# Fitting a nanobody to an Alteribacillus thioredoxin

A protein surface that mixes leucines and tyrosines with lysines and glutamates sets a binder two competing tasks. It must shield the nonpolar groups from water without stranding a charge that water would otherwise solvate. Here the surface belongs to a thioredoxin from Alteribacillus, and the binder is a 120-residue nanobody.

Target sequence: MENETSILLFSKEENLYEEKPYYQALLHLNKQCGNEEMNIKIVSANNNDLVKYLGIKTFPSLYVMEGKNMQSVYEGEADSFNIETFLKKNIRCEKGKEMND

Starting nanobody: EVQLVESGGGLVQAGGSLRLSCAASGFTFSTIQTTWYRQAPGKEREWVAAIILGEDIKYADSVKGRFTISRDNSKNTVYLQMNSLKPEDTAVYYCNVFVDDPDDLAYDYWGQGTQVTVSS

Here is the predicted structure of the unmutated complex.
């Protein structure tokens, strides 16, 4: 649906090792959402129209989108705790509501 | 104990094919990223192919269209199919696995390497 939450990781493929904390945080988010399928996409920095459209200048960077609208951006340290904190603040999945009680 | 064992290397003529295997044992943890690297004599190690989050496959430009990375989860093994081999592909090939341990922090494991030699 057009209001579906999507997570876009804008990636420089030559730096795959430095991006590992981002991949770890995304895996943890998927586990916490149980069987919910998160719409996660890894978008290459090279020759990409979406990079140009959004004006992405920092790599890696993590965008939370609702439909076509940007909701939040993470451009901080490559640290899985900080990335997970950002994701928990900006992403709600059905299983996450059970953990808030 | 976790071990990664590469196999399938060898000597092959230019234009030939090899299939490398990276067999993992000693763990059933979720794999975050699997990467094949290679290192030629006197060169820095470079990545050639990766599977990220089990779904996103990346290739270095130098191997696109010739190499294919794949995984067989039932055998806990990752493969690198190398076609149209060139002398420039001569290197020791390593698999690297970044795994998520539910009890601990994520771990990076490396295999011992397998030699690939492509003769002209």
């Amino acid at each position: 649906m057009e209001n579906e939450t999507s997570i876009l990781l804008f990636s420089k493929e030559e730096n795959l090792y430095e991006e590992k904390p981002y991949y770890q945080a995304l895996l943890h988010l998927n586990k916490q959402c149980g069987n919910e399928e998160m719409n996660i996409k890894i978008v290459s920095a090279n020759n990409n129209d979406l990079v140009k459209y959004l004006g992405i200048k920092t790599f890696p960077s993590l965008y939370v989108m609702e439909g076509k609208n940007m909701q939040s951006v993470y451009e901080g340290e490559a640290d899985s705790f900080n990335i997970e904190t950002f994701l928990k603040k900006n992403i709600r999945c059905e299983k996450g509501k059970e953990m808030n009680d | 104990e976790v071990q990664l064992v590469e196999s399938g290397g060898g000597l092959v003529q230019a234009g030939g094919s090899l299939r490398l295997s990276c067999a993992a044992s000693g763990f059933t943890f979720s794999t975050i990223q699997t990467t094949w690297y290679r290192q030629a004599p006197g060169k820095e190690r470079e990545w050639v192919a990766a599977i990220i989050l089990g779904e996103d496959i990346k290739y270095a430009d130098s191997v696109k269209g010739r190499f294919t990375i794949s995984r067989d989860n039932s055998k806990n093994t990752v493969y690198l199919q190398m076609n149209s081999l060139k002398p420039e592909d001569t290197a020791v090939y390593y698999c690297n696995v970044f795994v998520d341990d539910p009890d601990d922090l994520a771990y990076d494991y490396w295999g011992q390497g397998t030699q690939v030699t492509v003769s002209s």

All structures and outcomes below come from a computer model, so real binding may differ. Numbering runs sequentially along each chain, without an antibody scheme. Every swap is in the binder, and each variant is made from and compared with the working design, the best so far.

## 1. Positions 53, 56 and 98

The first variant combines p.Leu53Arg and p.Asp56Glu in CDR2 with p.Phe98Gln in CDR3. The starting nanobody has no reliable placement on the target, so the old residues have no assignable partners. The variant is predicted to bind worse. Its placement is also uncertain, leaving no contacts to explain why.

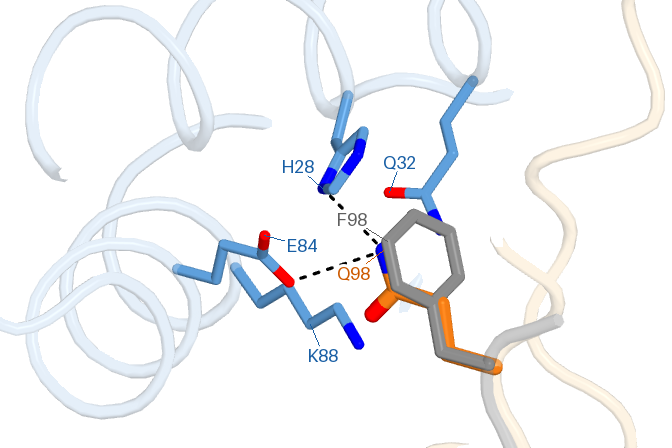
The p.Phe98Gln site near target His28, Gln32, Glu84 and Lys88, with the old binder laid onto the new pose; close-ups show old side chains gray, new ones orange and target residues blue. Each close-up shows one of several predicted models, with close polar atoms joined by dashes; the description keeps to bonds found in a majority of the models.

## 2. Positions 32, 52 and 53

Next come p.Ile32Tyr in CDR1 and p.Ile52Leu and p.Leu53Glu in CDR2, again replacing residues without known partners. Predicted binding deteriorates. The binder still finds no settled position, and the three effects cannot be separated.

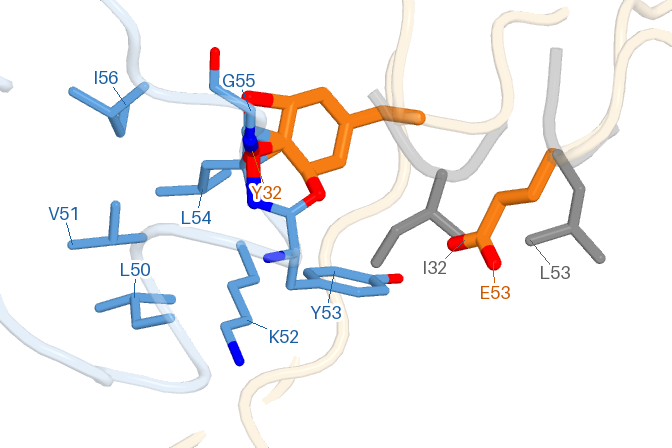
The p.Ile32Tyr and p.Leu53Glu sites beside target Leu50 through Ile56, with the old binder laid onto the new pose.

## 3. Positions 50, 52 and 98

The swaps are p.Ala50Tyr and p.Ile52Asn in CDR2 and p.Phe98Trp in CDR3, whose original contacts are likewise undefined. Introducing them lowers predicted affinity. The added aromatic bulk comes with no dependable pose, so the starting sequence remains the working design.

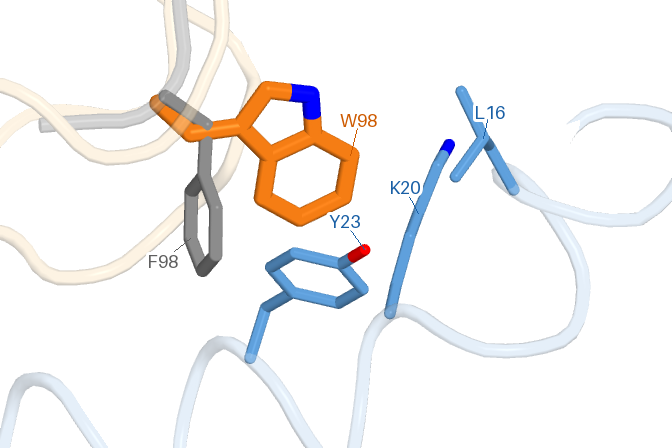
The p.Phe98Trp site near target Leu16, Lys20 and Tyr23, with the old binder laid onto the new pose.

## 4. Position 31

In CDR1, p.Thr31Val replaces a hydroxyl with a methyl on a residue with no established partner. The variant is expected to bind better and becomes the working design. The binder now has an interpretable pose, yet Val31 makes no lasting contact with the target. The benefit may be indirect, perhaps through the shape of the loop.

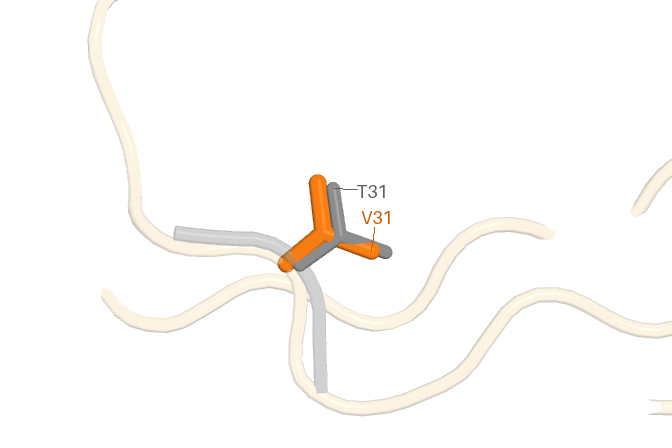
The p.Thr31Val site, with no target residue close enough to draw.

## 5. Position 30

The neighboring swap, p.Ser30Thr, alters a serine that hydrogen-bonds to target Lys31. Modelled binding improves, and the swap is kept. Thr30 rests against target Leu27, while binder Asp104 gains a salt bridge with target Lys31 and binder Asp108 a hydrogen bond to target Tyr17. The extra methyl probably suits the leucine, and the lysine acquires a charged partner.

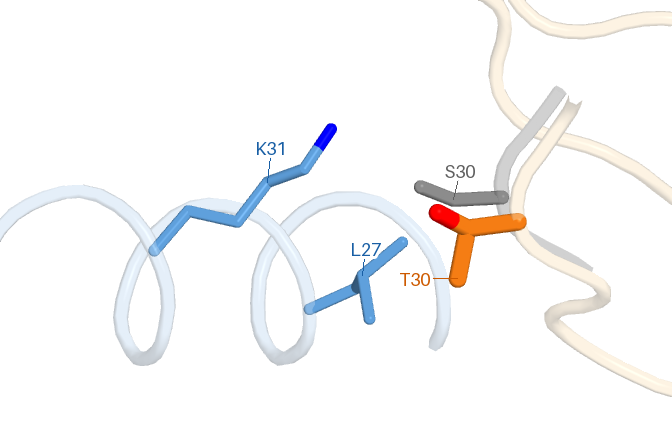
The p.Ser30Thr site with target Leu27 and Lys31.

## 6. Position 108

In CDR3, p.Asp108Ile replaces an aspartate that lies against target Tyr17, hydrogen-bonds to it and forms a salt bridge with target Lys20. The swap sharply lowers predicted affinity. The binder loses its defined pose, plausibly because isoleucine can supply neither polar interaction.

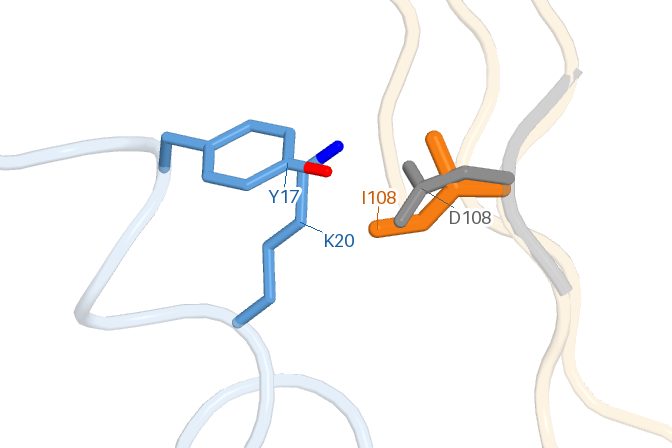
The p.Asp108Ile site near target Tyr17 and Lys20, with the variant laid onto the earlier design's pose.

## 7. Position 33

The CDR1 swap p.Gln33Glu puts a charge on a side chain that leans on target Lys20 and Tyr23. This variant is predicted to bind far worse, and no trustworthy pose remains. A carboxylate beside a lysine looks reasonable on paper, and the contacts do not explain the loss.

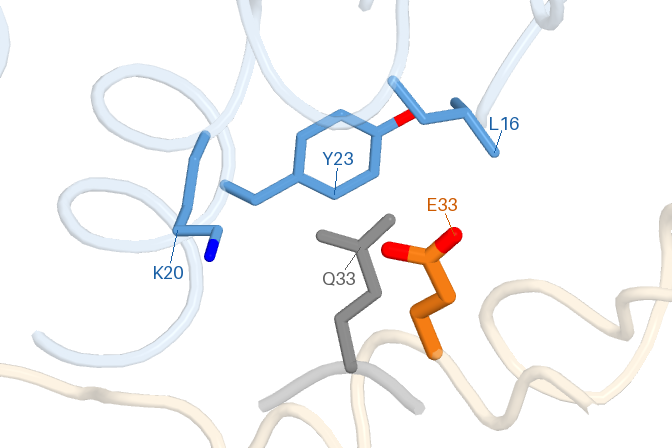
The p.Gln33Glu site with target Leu16, Lys20 and Tyr23.

## 8. Position 32

With p.Ile32Val, one carbon comes off a CDR1 residue that touches target Tyr23, Gln24 and Leu27. Computed binding weakens. Val32 reaches only Tyr23. Binder Trp47 also loses its hydrogen bond to the backbone of target Glu13, and binder Asp104 its salt bridge with target Lys31. Isoleucine's extra reach seems to help seat the binder along the helix.

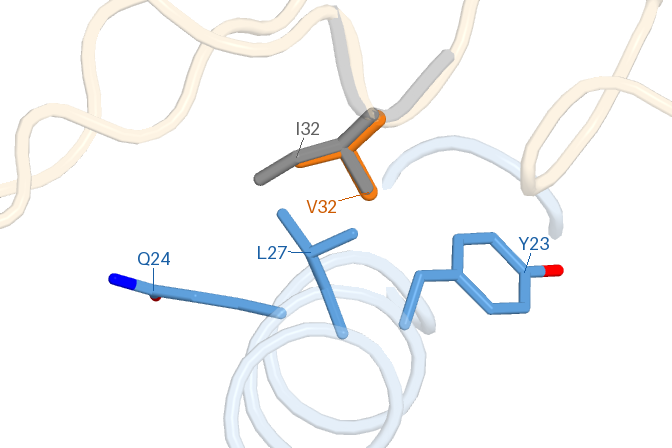
The p.Ile32Val site with target Tyr23, Gln24 and Leu27.

## 9. Positions 30, 32 and 53

This variant carries p.Thr30Leu, p.Ile32Ser and p.Leu53Met. All three old residues touch target Leu27, with Ile32 also meeting target Tyr23 and Gln24, and Leu53 target Leu26. Introducing the set greatly lowers expected affinity, and the pose becomes uncertain. Ser32 is a suspect, since even valine appears too short there, but its effect is not isolated.

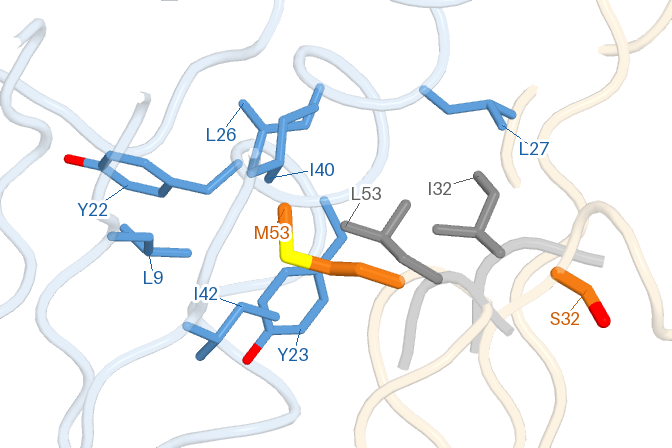
The p.Leu53Met and p.Ile32Ser sites near target Tyr23, Leu26, Leu27, Ile40 and Ile42, with the variant laid onto the earlier design's pose.

## 10. Positions 53, 56 and 100

Here p.Leu53Met joins p.Asp56Tyr and p.Asp100Glu. Leu53 contacts target Leu26 and Leu27, and Asp56 target Ile42. In CDR3, Asp100 touches target Leu27 and His28, hydrogen-bonds to Gln24 and His28, and pairs with Lys31. The variant is predicted to bind about equally, so the working design stands.

Met53 trades target Leu27 for Tyr23, and Tyr56 keeps Ile42 while adding a hydrogen bond to the backbone of target Ile40. Glu100 retains the polar contacts but leaves Leu27, and binder Asp104 loses its salt bridge. Gains and losses may simply cancel.

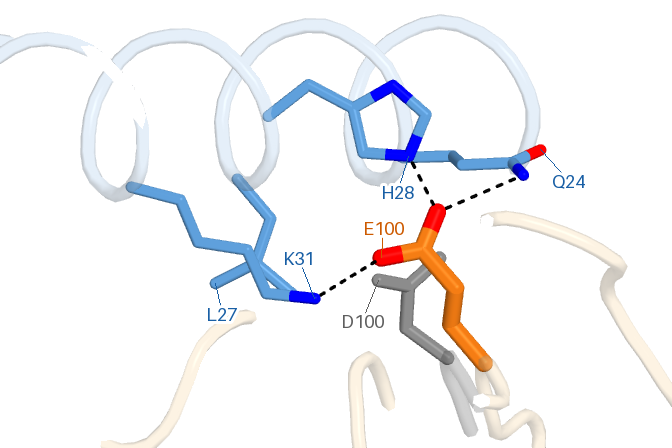
The p.Asp100Glu site with target Gln24, Leu27, His28 and Lys31.

## 11. Positions 52, 100 and 101

The swaps are p.Ile52Asn, p.Asp100Ser and p.Asp101Lys. Ile52 sits against target Tyr23 and Ile42, Asp100 holds the polar network just described, and Asp101 grazes target Lys31. Predicted binding deteriorates severely, with no credible placement left. Losing a nonpolar contact, removing a salt bridge and putting lysine near lysine could each contribute.

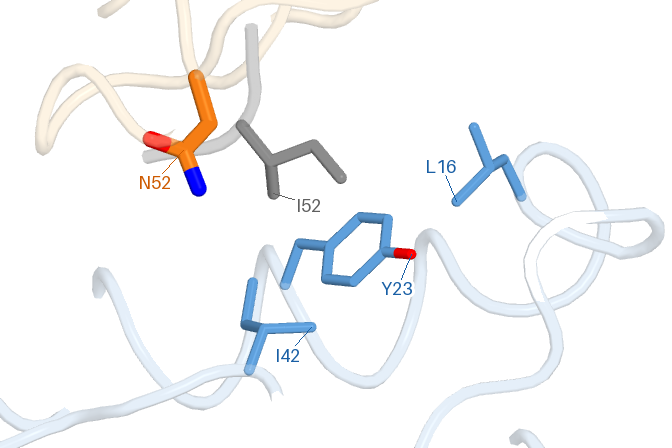
The p.Ile52Asn site near target Leu16, Tyr23 and Ile42, with the variant laid onto the earlier design's pose.

## 12. Positions 33, 56 and 105

Now p.Gln33Glu comes with p.Asp56Ile and p.Leu105Asn. Gln33 touches target Lys20 and Tyr23, Asp56 touches target Ile42, and Leu105 in CDR3 only brushes target Gln24. Introducing the three greatly raises predicted affinity, and all enter the working design.

Glu33 stays against Tyr23 and forms a salt bridge with Lys20, which binder Asp108 gives up. Ile56 covers target Ile40 and Ile42, while Asn105 remains peripheral. Binder Leu53 now reaches target Ile40, binder Lys58 pairs with target Glu13, and framework Trp110 meets target Tyr17.

Since Glu33 alone fares badly, its effect evidently depends on context. Replacing a carboxylate with a hydrocarbon beside the target's isoleucines may settle a pose that can use the new salt bridge, though no swap can claim the gain alone.

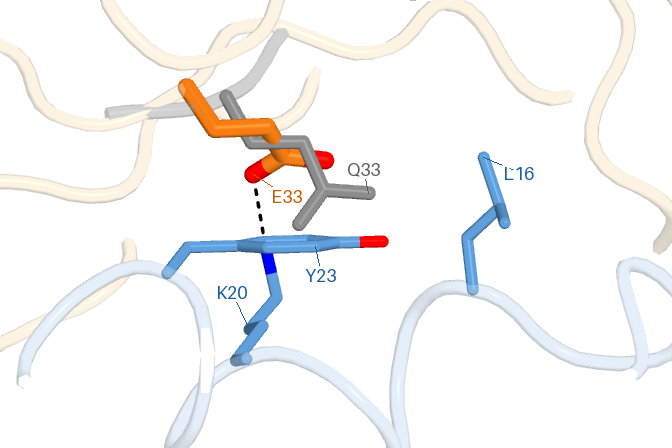
The p.Gln33Glu site with target Leu16, Lys20 and Tyr23.

## 13. Position 105

The swap p.Asn105Thr changes a residue in marginal contact with target Gln24. The variant is expected to bind about as well, and Asn105 stays. Threonine is just as peripheral, suggesting that this position has little preference between small polar side chains.

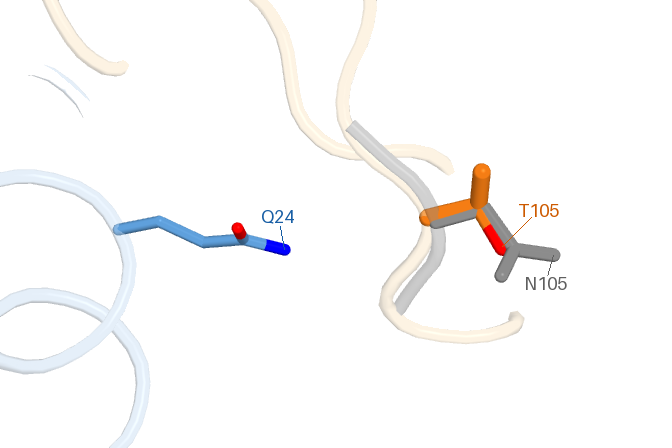
The p.Asn105Thr site with target Gln24.

## 14. Position 106

In CDR3, p.Ala106Asp replaces a methyl group that nestles against target Gln24. Modelled binding declines. Asp106 holds no persistent contact, binder Asp100 and the Asp104 backbone lose their hydrogen bonds to Gln24, and binder Leu53 leaves target Ile40. A larger, charged group probably displaces this already acidic loop from the helix.

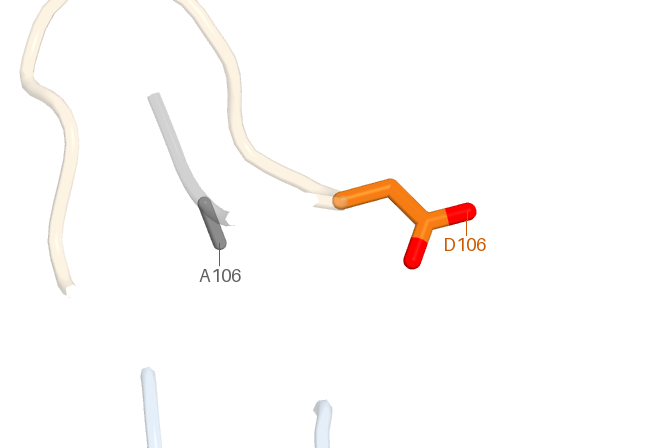
The p.Ala106Asp site, with the old binder laid onto the new pose and no target residue close enough to draw.

## 15. Positions 30, 96 and 104

This variant combines p.Thr30Ser with p.Asn96Leu and p.Asp104Ile in CDR3. Thr30 touches target Leu27, and Asn96 hydrogen-bonds to target Lys20. Asp104 pairs with target Lys31, lies against His28 and hydrogen-bonds through its backbone to Gln24. Introducing the swaps steeply lowers computed affinity.

Ser30 returns to bonding with target Lys31, but Leu96 hardly reaches Lys20 and Ile104 disengages. Binder Lys58 abandons target Glu13 for Ser11 and Leu16, and binder Asp61 comes unfavorably close to that glutamate. Binder Phe98 leaves target Gln24, and binder Asp108 loses its hydrogen bond. Removing polar partners for both target lysines likely lets the whole binder shift.

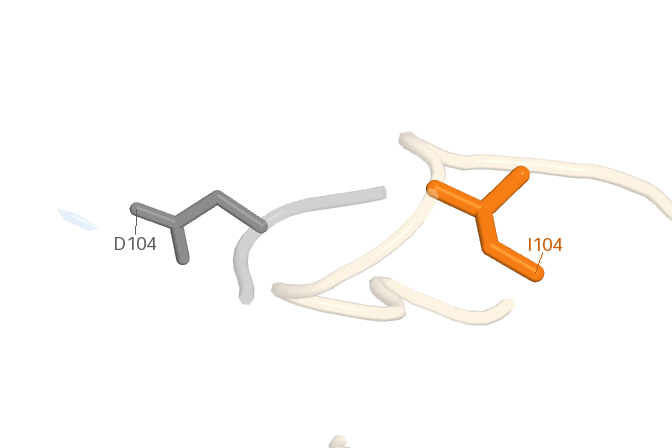
The p.Asp104Ile site, with the old binder laid onto the new pose and no target residue close enough to draw.

## 16. Position 52

The swap p.Ile52Leu moves a branch point in the side chain that contacts target Tyr23 and Ile42. The variant is predicted to bind far worse. Leu52 keeps both partners, but binder Leu53 gains contact with Tyr23 as binder Glu33 loses it, and binder Asp108 regains its salt bridge with target Lys20. These modest changes hardly explain so large a drop, though the fit may depend on isoleucine's β-branched shape.

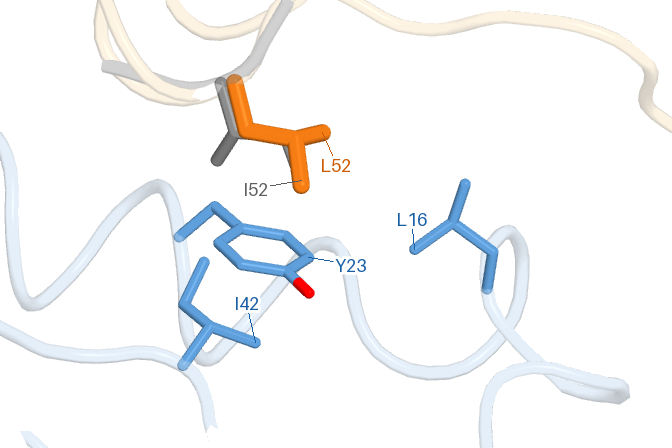
The p.Ile52Leu site with target Leu16, Tyr23 and Ile42.

## 17. Positions 33, 98 and 106

The swaps are p.Glu33Tyr, p.Phe98Ser and p.Ala106Arg. Glu33 pairs with target Lys20 and touches Tyr23, Phe98 lies across target Lys20 and Gln24, and Ala106 meets Gln24. Expected binding falls below that of the working design.

Tyr33 contacts target Leu16, Lys20 and Tyr23, Ser98 hydrogen-bonds to Lys20, and the Arg106 backbone bonds to target Tyr17. Binder Thr30 gains target Lys31, binder Ile32 shifts from target Leu27 toward Lys20, and framework Trp47 lets go of target Glu13. The new contacts apparently cannot repay the lost salt bridge and packing.

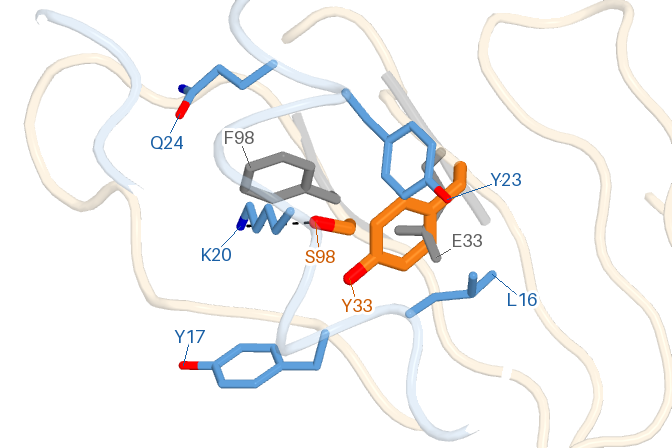
The p.Glu33Tyr and p.Phe98Ser sites with target Leu16, Tyr17, Lys20, Tyr23 and Gln24.

## 18. Positions 55, 102 and 103

Here p.Glu55Thr in CDR2 accompanies p.Pro102Asp and p.Asp103Asn in CDR3. Glu55 sits near the like charge of target Glu37, while the other two have no consistent partner. Introducing the set raises predicted affinity, and it is carried forward. None of the new residues holds a stable target contact. Relief of repulsion is the simplest reading, although a change in CDR3 conformation could also contribute.

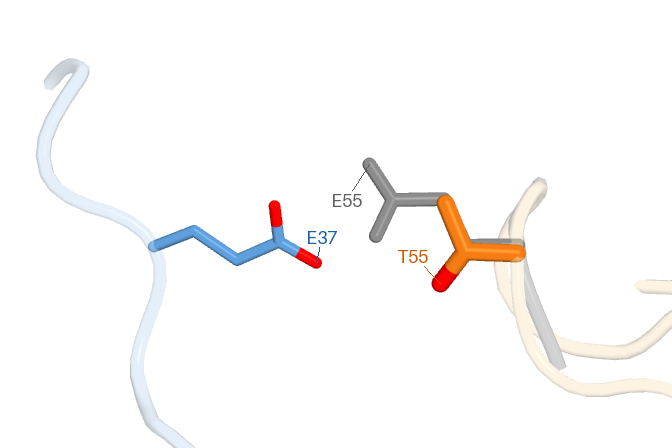
The p.Glu55Thr site with target Glu37.

## 19. Positions 52, 96 and 100

This variant brings together p.Ile52Leu, p.Asn96Tyr and p.Asp100Gly. Ile52 contacts target Tyr23 and Ile42, and Asn96 hydrogen-bonds to target Lys20. Asp100 touches target Leu27, bonds to His28 and pairs with Lys31. The variant is predicted to bind much worse.

Leu52 keeps its partners, and Tyr96 retains the hydrogen bond while lying against target Tyr17 and Lys20, but Gly100 makes no lasting contact. Binder Asp108 takes over the Lys20 salt bridge from binder Glu33 and stops resting on Tyr17. Leu52 is costly by itself in variant 16, so the other swaps' shares remain unknown.

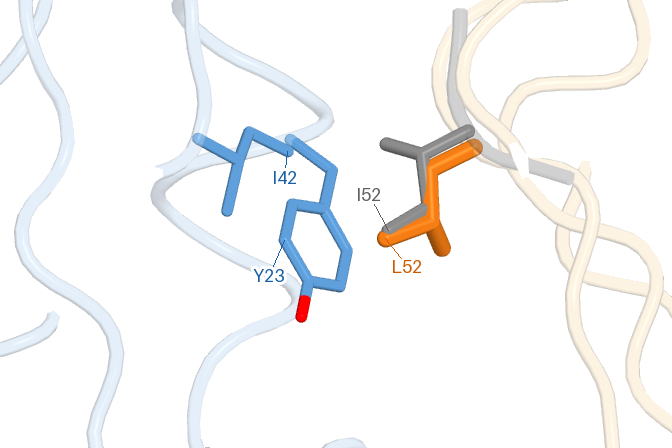
The p.Ile52Leu site with target Tyr23 and Ile42.

## What this target wants from a binder

The best design is variant 18, with a confidently modelled interface and far better predicted binding than the start. It carries p.Ser30Thr, p.Thr31Val, p.Gln33Glu, p.Glu55Thr, p.Asp56Ile, p.Pro102Asp, p.Asp103Asn and p.Leu105Asn.

Final sequence: EVQLVESGGGLVQAGGSLRLSCAASGFTFTVIETTWYRQAPGKEREWVAAIILGTIIKYADSVKGRFTISRDNSKNTVYLQMNSLKPEDTAVYYCNVFVDDDNDNAYDYWGQGTQVTVSS

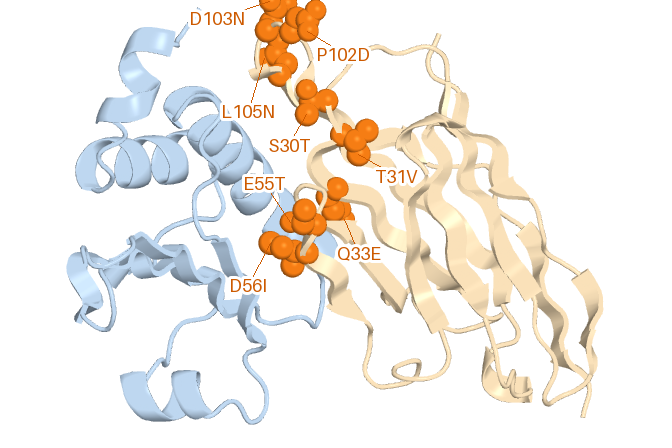
The final complex, with the target pale blue, the binder pale orange and side chains that differ from the start as orange spheres.

The predictions favor closely fitted nonpolar groups over target Tyr23, Leu26, Leu27, Ile40 and Ile42, supplied by binder Thr30, Ile32, Ile52, Leu53 and Ile56. Shape matters most clearly at 32 and 52, where even conservative swaps lose ground. Binder Phe98 and the small Ala106 cover target Gln24, while framework Trp47 meets target Glu13 and Leu16, and Trp110 meets target Tyr17.

Around that patch, the predictions favor complementary polar groups. Target Lys20 takes binder Glu33 and Asn96, although Glu33 succeeds only alongside the swaps at 56 and 105. Target His28 and Lys31 take the carboxylates of binder Asp100 and Asp104, target Tyr17 hydrogen-bonds with binder Asp108, and target Glu13 pairs with binder Lys58.

The modelled results argue against shortening Ile32, leucine at 52, aspartate at 106 and isoleucine at 108. More tentatively, since the evidence comes from combined swaps, they disfavor removing the acids that face target Lys31 or leaving an acid beside target Glu37.